Researcher: The target is holo-[acyl-carrier-protein] synthase from Oceanospirillales, possibly a single domain of it.

Target sequence: MTQLFADVTGILGIGTDLVQTARIAASLERFGERFARRILCKDELAEWQTHPDPVNYLAKAFAAKEAASKALGTGIAQGVSFHDFRVYRTASGAPAMMLSGGAQLLCEQQGSARMLLSLSDDAGLVQAFAILAACS

Starting 78-residue minibinder: EEEEEDISLLLSTISMMMKGGTFDILSAIVLILEYTDDNADDEEEDAALQRVVSAARNDDDDEAAKAIASLIVRFRRQ

How does the binder sit?

Modeller: All structures and effects here come from prediction, and none is confirmed by experiment. The binder's second helix lays I25, L26, I29, V30 and L33 on a largely aromatic target patch that includes F31, F35, F62 and F82. Around it, binder D24, E34 and D38 form salt bridges with target R23, R30 and R34 respectively. From the third helix, D42 and E45 pair with target R38, while Q50 reaches the target loop at G79.

Researcher: What does E34T+D42N+D46P do to the binder?

Modeller: Predicted binding is reduced. The mutant removes the acids that pair with target R30 and R38, and puts proline, which lacks a backbone NH, inside a helix. Any of these could be responsible, and the complex is too uncertain to show new contacts.

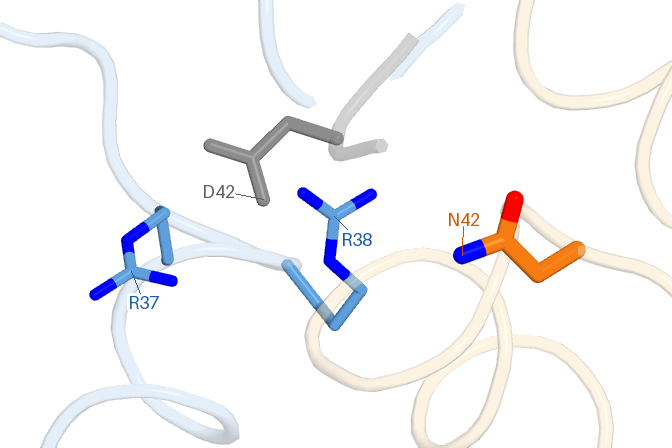
D42N is overlaid on the parent pose near target R37 and R38, with the old side chain gray, the new one orange and target residues blue. Dashes in these pictures mark polar contacts in a single prediction; the discussion ignores those that don't recur across predictions.

Researcher: And D38Y+L49R?

Modeller: Computed binding goes down sharply, with no reliable placement. Tyrosine cannot keep the salt bridge to target R34, and arginine replaces a leucine lying against target F82. Adding positive charge near an arginine-rich surface may be the problem.

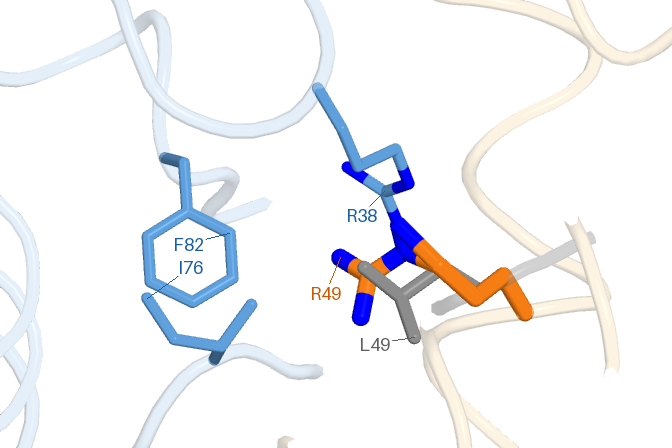
L49R is shown with target R38, I76 and F82.

Researcher: How does L33F+Q50L fare?

Modeller: Predicted binding is essentially unchanged. Phenylalanine meets the same target residues as L33: F31, R34, F35 and R38. L50 trades a hydrogen bond to the target G79 backbone for broader packing along that loop. Binder S54 gains a hydrogen bond while D38 loses its salt bridge, so gains and losses may cancel.

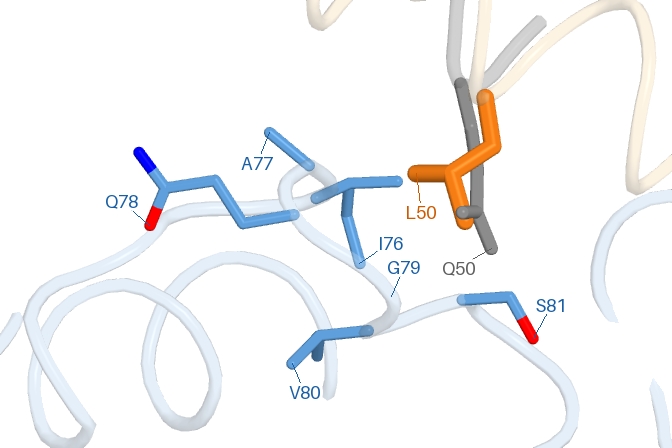
Q50L is shown beside the target loop from I76 to S81.

Researcher: What about D46P+V53S?

Modeller: It underperforms in silico, and its pose is uncertain. D46 only grazes target R38, S81 and H83, and V53 only brushes target I76, so lost contacts explain little. Proline and serine may instead destabilize the third helix.

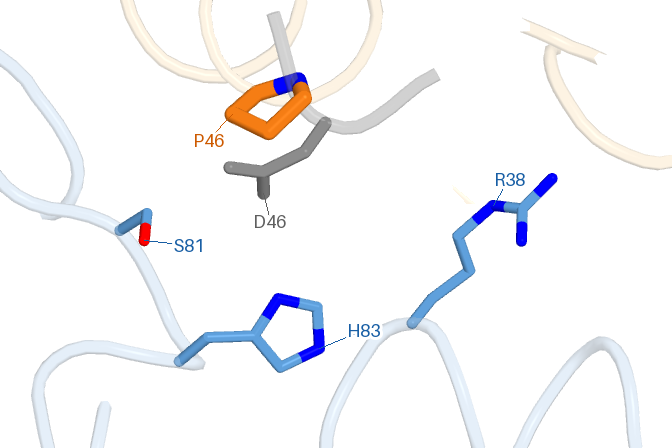
D46P is shown with target R38, S81 and H83.

Researcher: What happens with I29L+E45N?

Modeller: The pair is computed to be unfavorable, leaving no trustworthy pose. Leucine shifts the branching of a side chain fitted among target F35, R38 and F82, while asparagine gives up the salt bridge to target R38. Their effects cannot be separated.

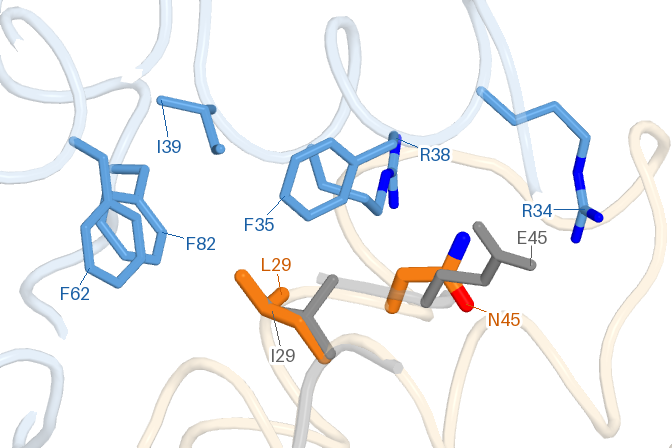
I29L and E45N appear with target R34, F35, R38 and F82.

Researcher: And I25N+D42F?

Modeller: Computed binding holds level. N25 loses touch with target F62 but still meets E66, I76 and F82, and its amide hydrogen-bonds to E66. F42 exchanges the salt bridge to target R38 for packing against R38 and H83. The new contacts plausibly compensate for the old.

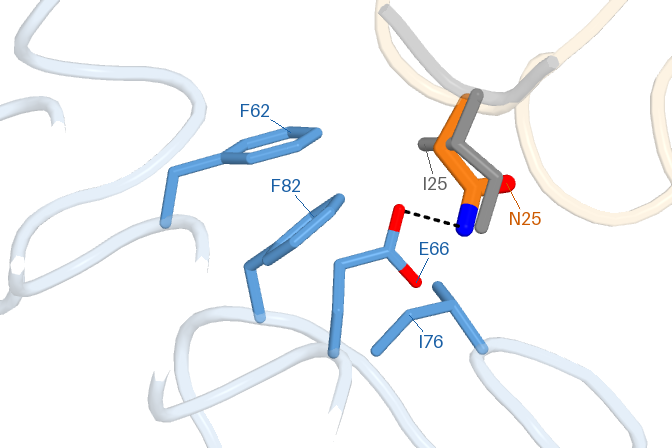
I25N is shown among target F62, E66, I76 and F82.

Researcher: How does L26G+E34M+L49F compare?

Modeller: Predicted binding is greatly reduced, and the binder has no dependable position. Glycine removes the side chain nestled among target R23, I24, F35 and F62, and suits helices poorly. Methionine also forfeits the bridge to target R30, and phenylalanine adds bulk beside target F82.

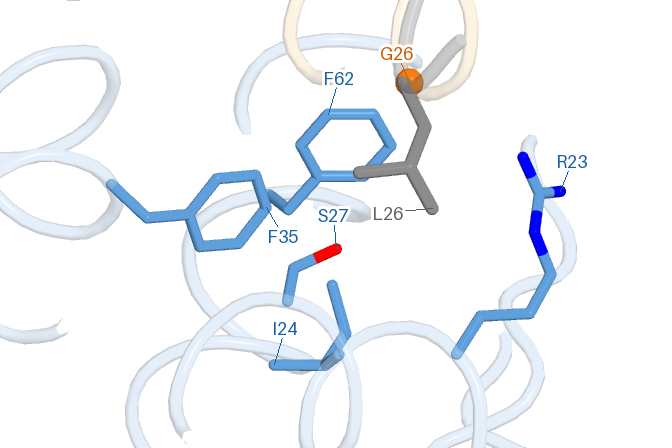
L26G is shown with target R23, I24, S27, F35 and F62.

Researcher: What does D38P+R57Q do?

Modeller: Computed binding goes up, making this the parent sequence. P38 still rests against target R34, without the salt bridge, and Q57 only skims the target loop, as arginine does. The contacts don't explain the gain. Proline may steady the binder's loop, or shedding a positive charge may help.

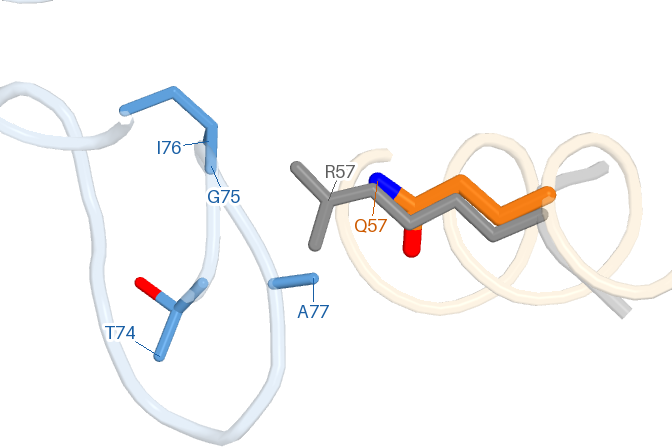
R57Q is shown near target T74, G75, I76 and A77.

Researcher: And E45V+S54T on that parent?

Modeller: This mutant outperforms it in silico and is carried forward. V45 gives up salt bridges to target R34 and R38 but stays against R38, whose hydrocarbon stem can suit a nonpolar neighbour. T54 begins to brush target A77 and Q78, and binder Q50 gains a hydrogen bond to the Q78 backbone. A closer fit to that loop may outweigh the losses, which include D46's hydrogen bonds to target S81 and H83.

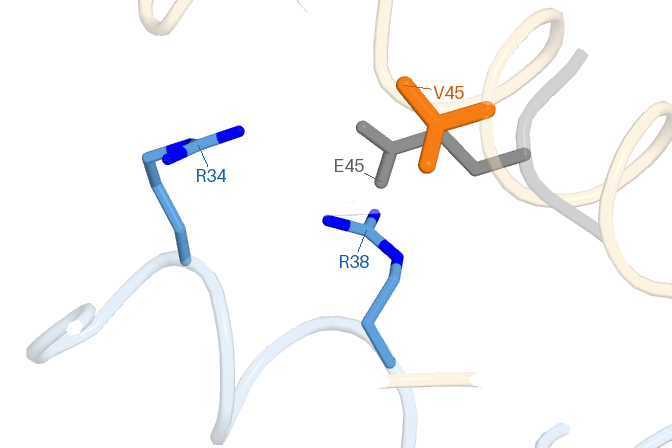
E45V is shown with target R34 and R38.

Researcher: What about D46I+Q57L?

Modeller: It is computed to be strongly unfavorable, with no convincing pose. In the current parent, D46 forms a salt bridge with target R38 and Q57 hydrogen-bonds to the target T74 backbone. Hydrocarbon side chains can do neither, which probably accounts for the drop.

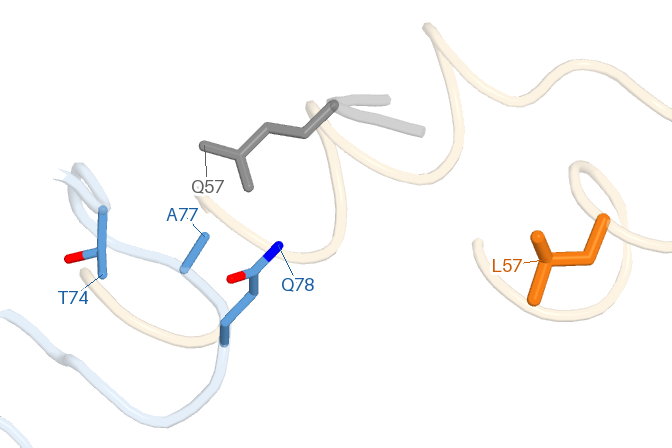
Q57L is overlaid on the parent pose near target T74, A77 and Q78.

Researcher: How does I25M+T54W come out?

Modeller: Predicted binding stays about the same. Flexible methionine keeps isoleucine's contacts with target F62, E66, I76 and F82. Tryptophan finds no lasting partner, and binder Q50 and Q57 lose some hold on the target loop, at no evident net cost.

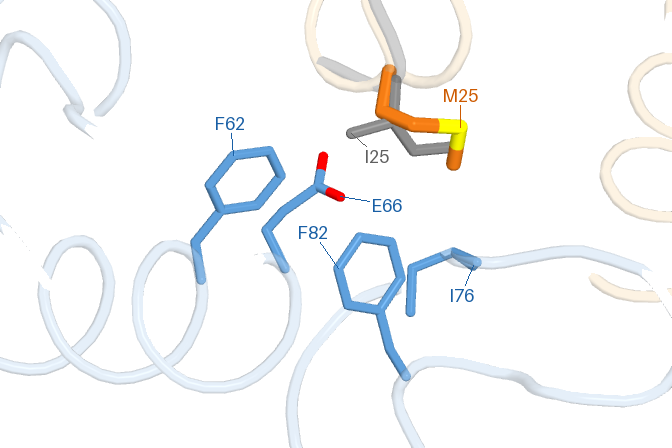
I25M is shown among target F62, E66, I76 and F82.

Researcher: And A28L+Q50N+N58T?

Modeller: It matches the parent in silico and is not kept. Binder positions 28 and 58 make no consistent target contact before or after. N50, a shorter amide, preserves the packing on target A77 and the hydrogen bonds to the backbone of Q78, G79 and V80.

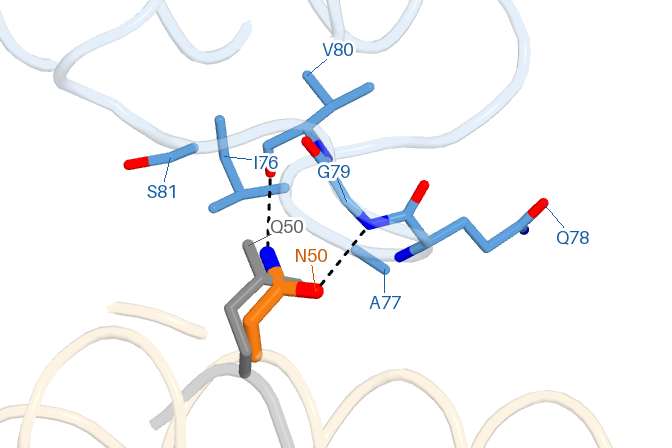
Q50N is shown beside the target loop from I76 to S81.

Researcher: What is the effect of D42A+D46N+Q57R?

Modeller: Computed binding falls steeply, and the arrangement becomes unreliable. Both acids facing target R38 disappear, along with D42's bridge to target R37, while arginine replaces the glutamine bonded to target T74. The shift toward positive charge probably suits this basic surface badly.

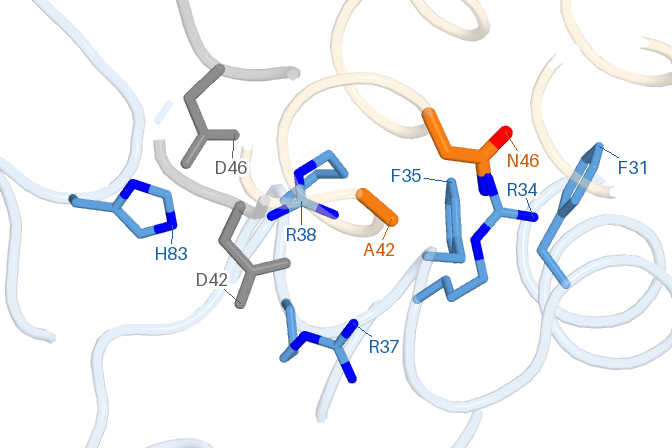
D42A and D46N are overlaid on the parent pose near target R34, R37, R38 and H83.

Researcher: What about L26R+E34A?

Modeller: It underperforms by a wide margin in silico, without a credible pose. Arginine brings positive charge into a mostly hydrophobic pocket bordered by target R23, and alanine removes the bridge to target R30. Either could drive the loss.

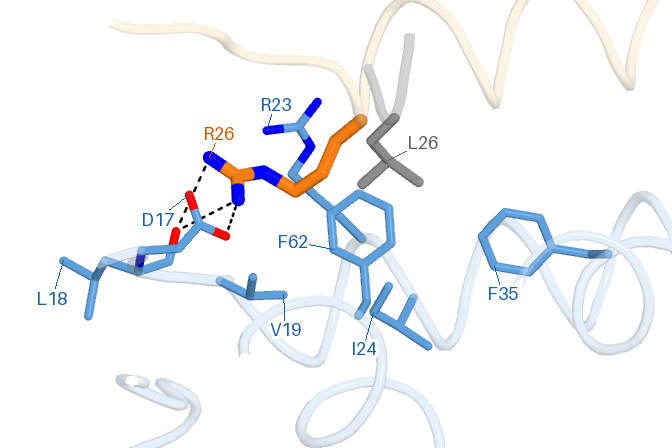
L26R is shown with target R23, I24, F35 and F62.

Researcher: And L26H+Q50N+V53A?

Modeller: Predicted binding is improved, so this becomes the parent sequence. Histidine keeps leucine's contacts with target R23, I24, F35 and F62, and adds a hydrogen bond to target S27. N50 retains its loop contacts, A53 settles against target A77, and binder T54 and Q57 engage target Q78. Smaller side chains may let the helix sit closer. Q50N also appears in a neutral mutant, which points toward the other substitutions without isolating either.

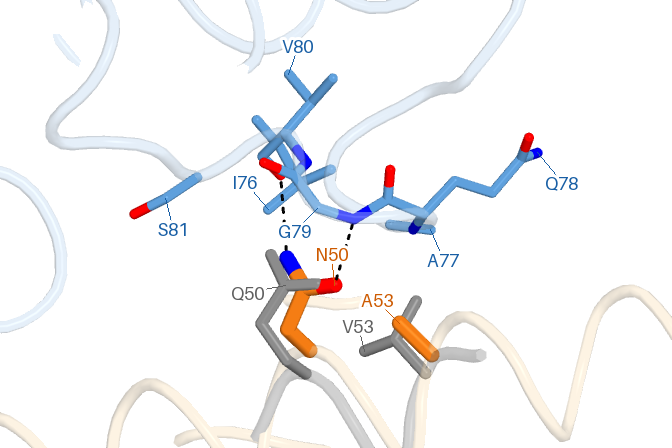
Q50N and V53A are shown beside the target loop from I76 to S81.

Researcher: What does E1N+P38K do?

Modeller: The pair is computed to be favorable and joins the parent sequence. Binder position 1 stays clear of the target, and K38 lies against target R34 as proline does. Binder I29 regains a contact with target F82 that is missing in the previous parent, but the substituted residues' own contacts offer no explanation.

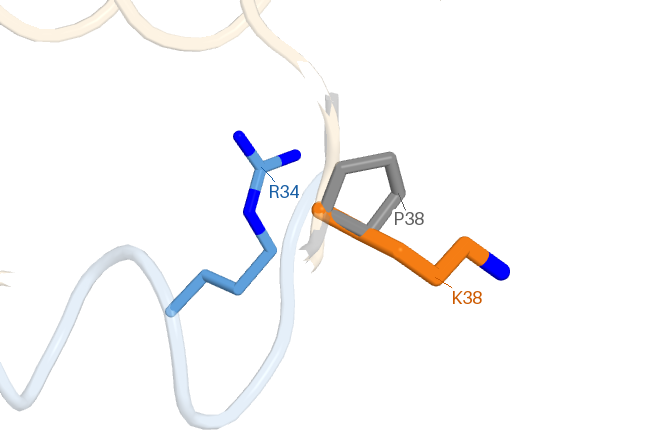
P38K is shown with target R34.

Researcher: And I25V+D37E?

Modeller: Computed binding goes down. Valine keeps only target F82, losing F62, E66 and I76, and binder I29 slips off F82. E37 gains a backbone-mediated hydrogen bond with target R34. Valine's short reach is the likelier cause, since isoleucine, methionine and asparagine all extend to E66 and I76.

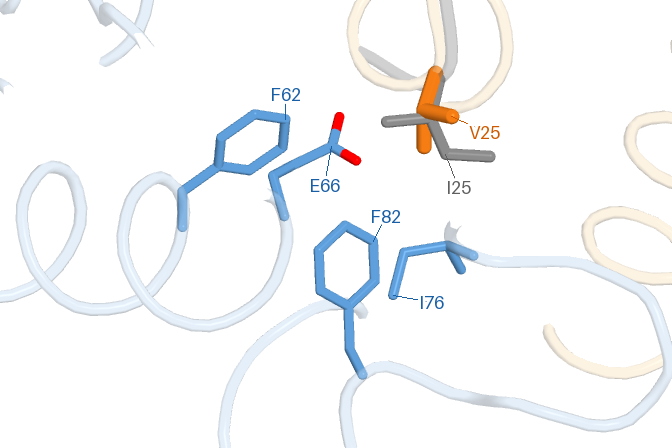
I25V is shown among target F62, E66, I76 and F82.

Researcher: Which design is best overall?

Modeller: The parent carrying E1N, L26H, D38K, E45V, Q50N, V53A, S54T and R57Q. Its predicted binding is far better than that of the starting design, and its interface is modelled with confidence.

Final sequence: NEEEEDISLLLSTISMMMKGGTFDIHSAIVLILEYTDKNADDEEVDAALNRVATAAQNDDDDEAAKAIASLIVRFRRQ

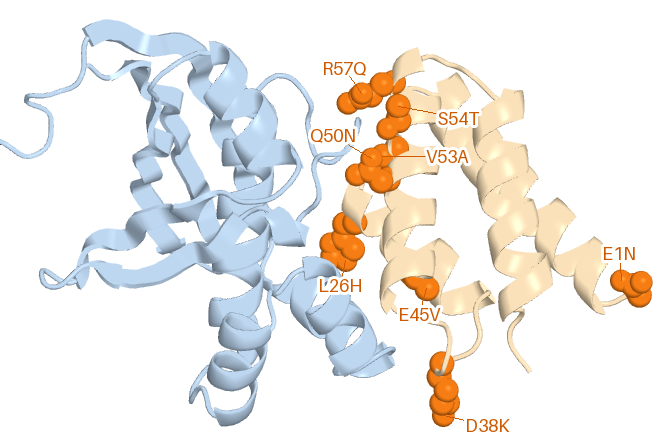
The whole final complex shows the target in pale blue and the binder in pale orange, with side chains that differ from the start as orange spheres.

Researcher: So what does this target want from a binder?

Modeller: The predictions favor three features, though every mutant combines substitutions, so individual roles are inferred. First comes a mostly hydrophobic helix face, with binder I25, I29, V30 and L33 covering the target's phenylalanines. Position 25 appears to need enough reach for target E66 and I76, and position 26 suits histidine, which both packs and hydrogen-bonds to target S27.

Second, acids at binder 24, 34, 42 and 46 meet target R23, R30, R37 and R38. Every mutant replacing E34 or D46 has reduced predicted binding. Charge is not needed everywhere: 42 tolerates phenylalanine, 45 takes valine, and 38 takes proline or lysine.

Third, binder N50, T54 and Q57 hydrogen-bond to the backbone of the target loop between T74 and V80, with a small alanine at 53 against target A77.

The predictions argue against proline at binder 46, glycine or arginine at 26, valine at 25, arginine or phenylalanine at 49, and removing the acids at 42 and 46 together.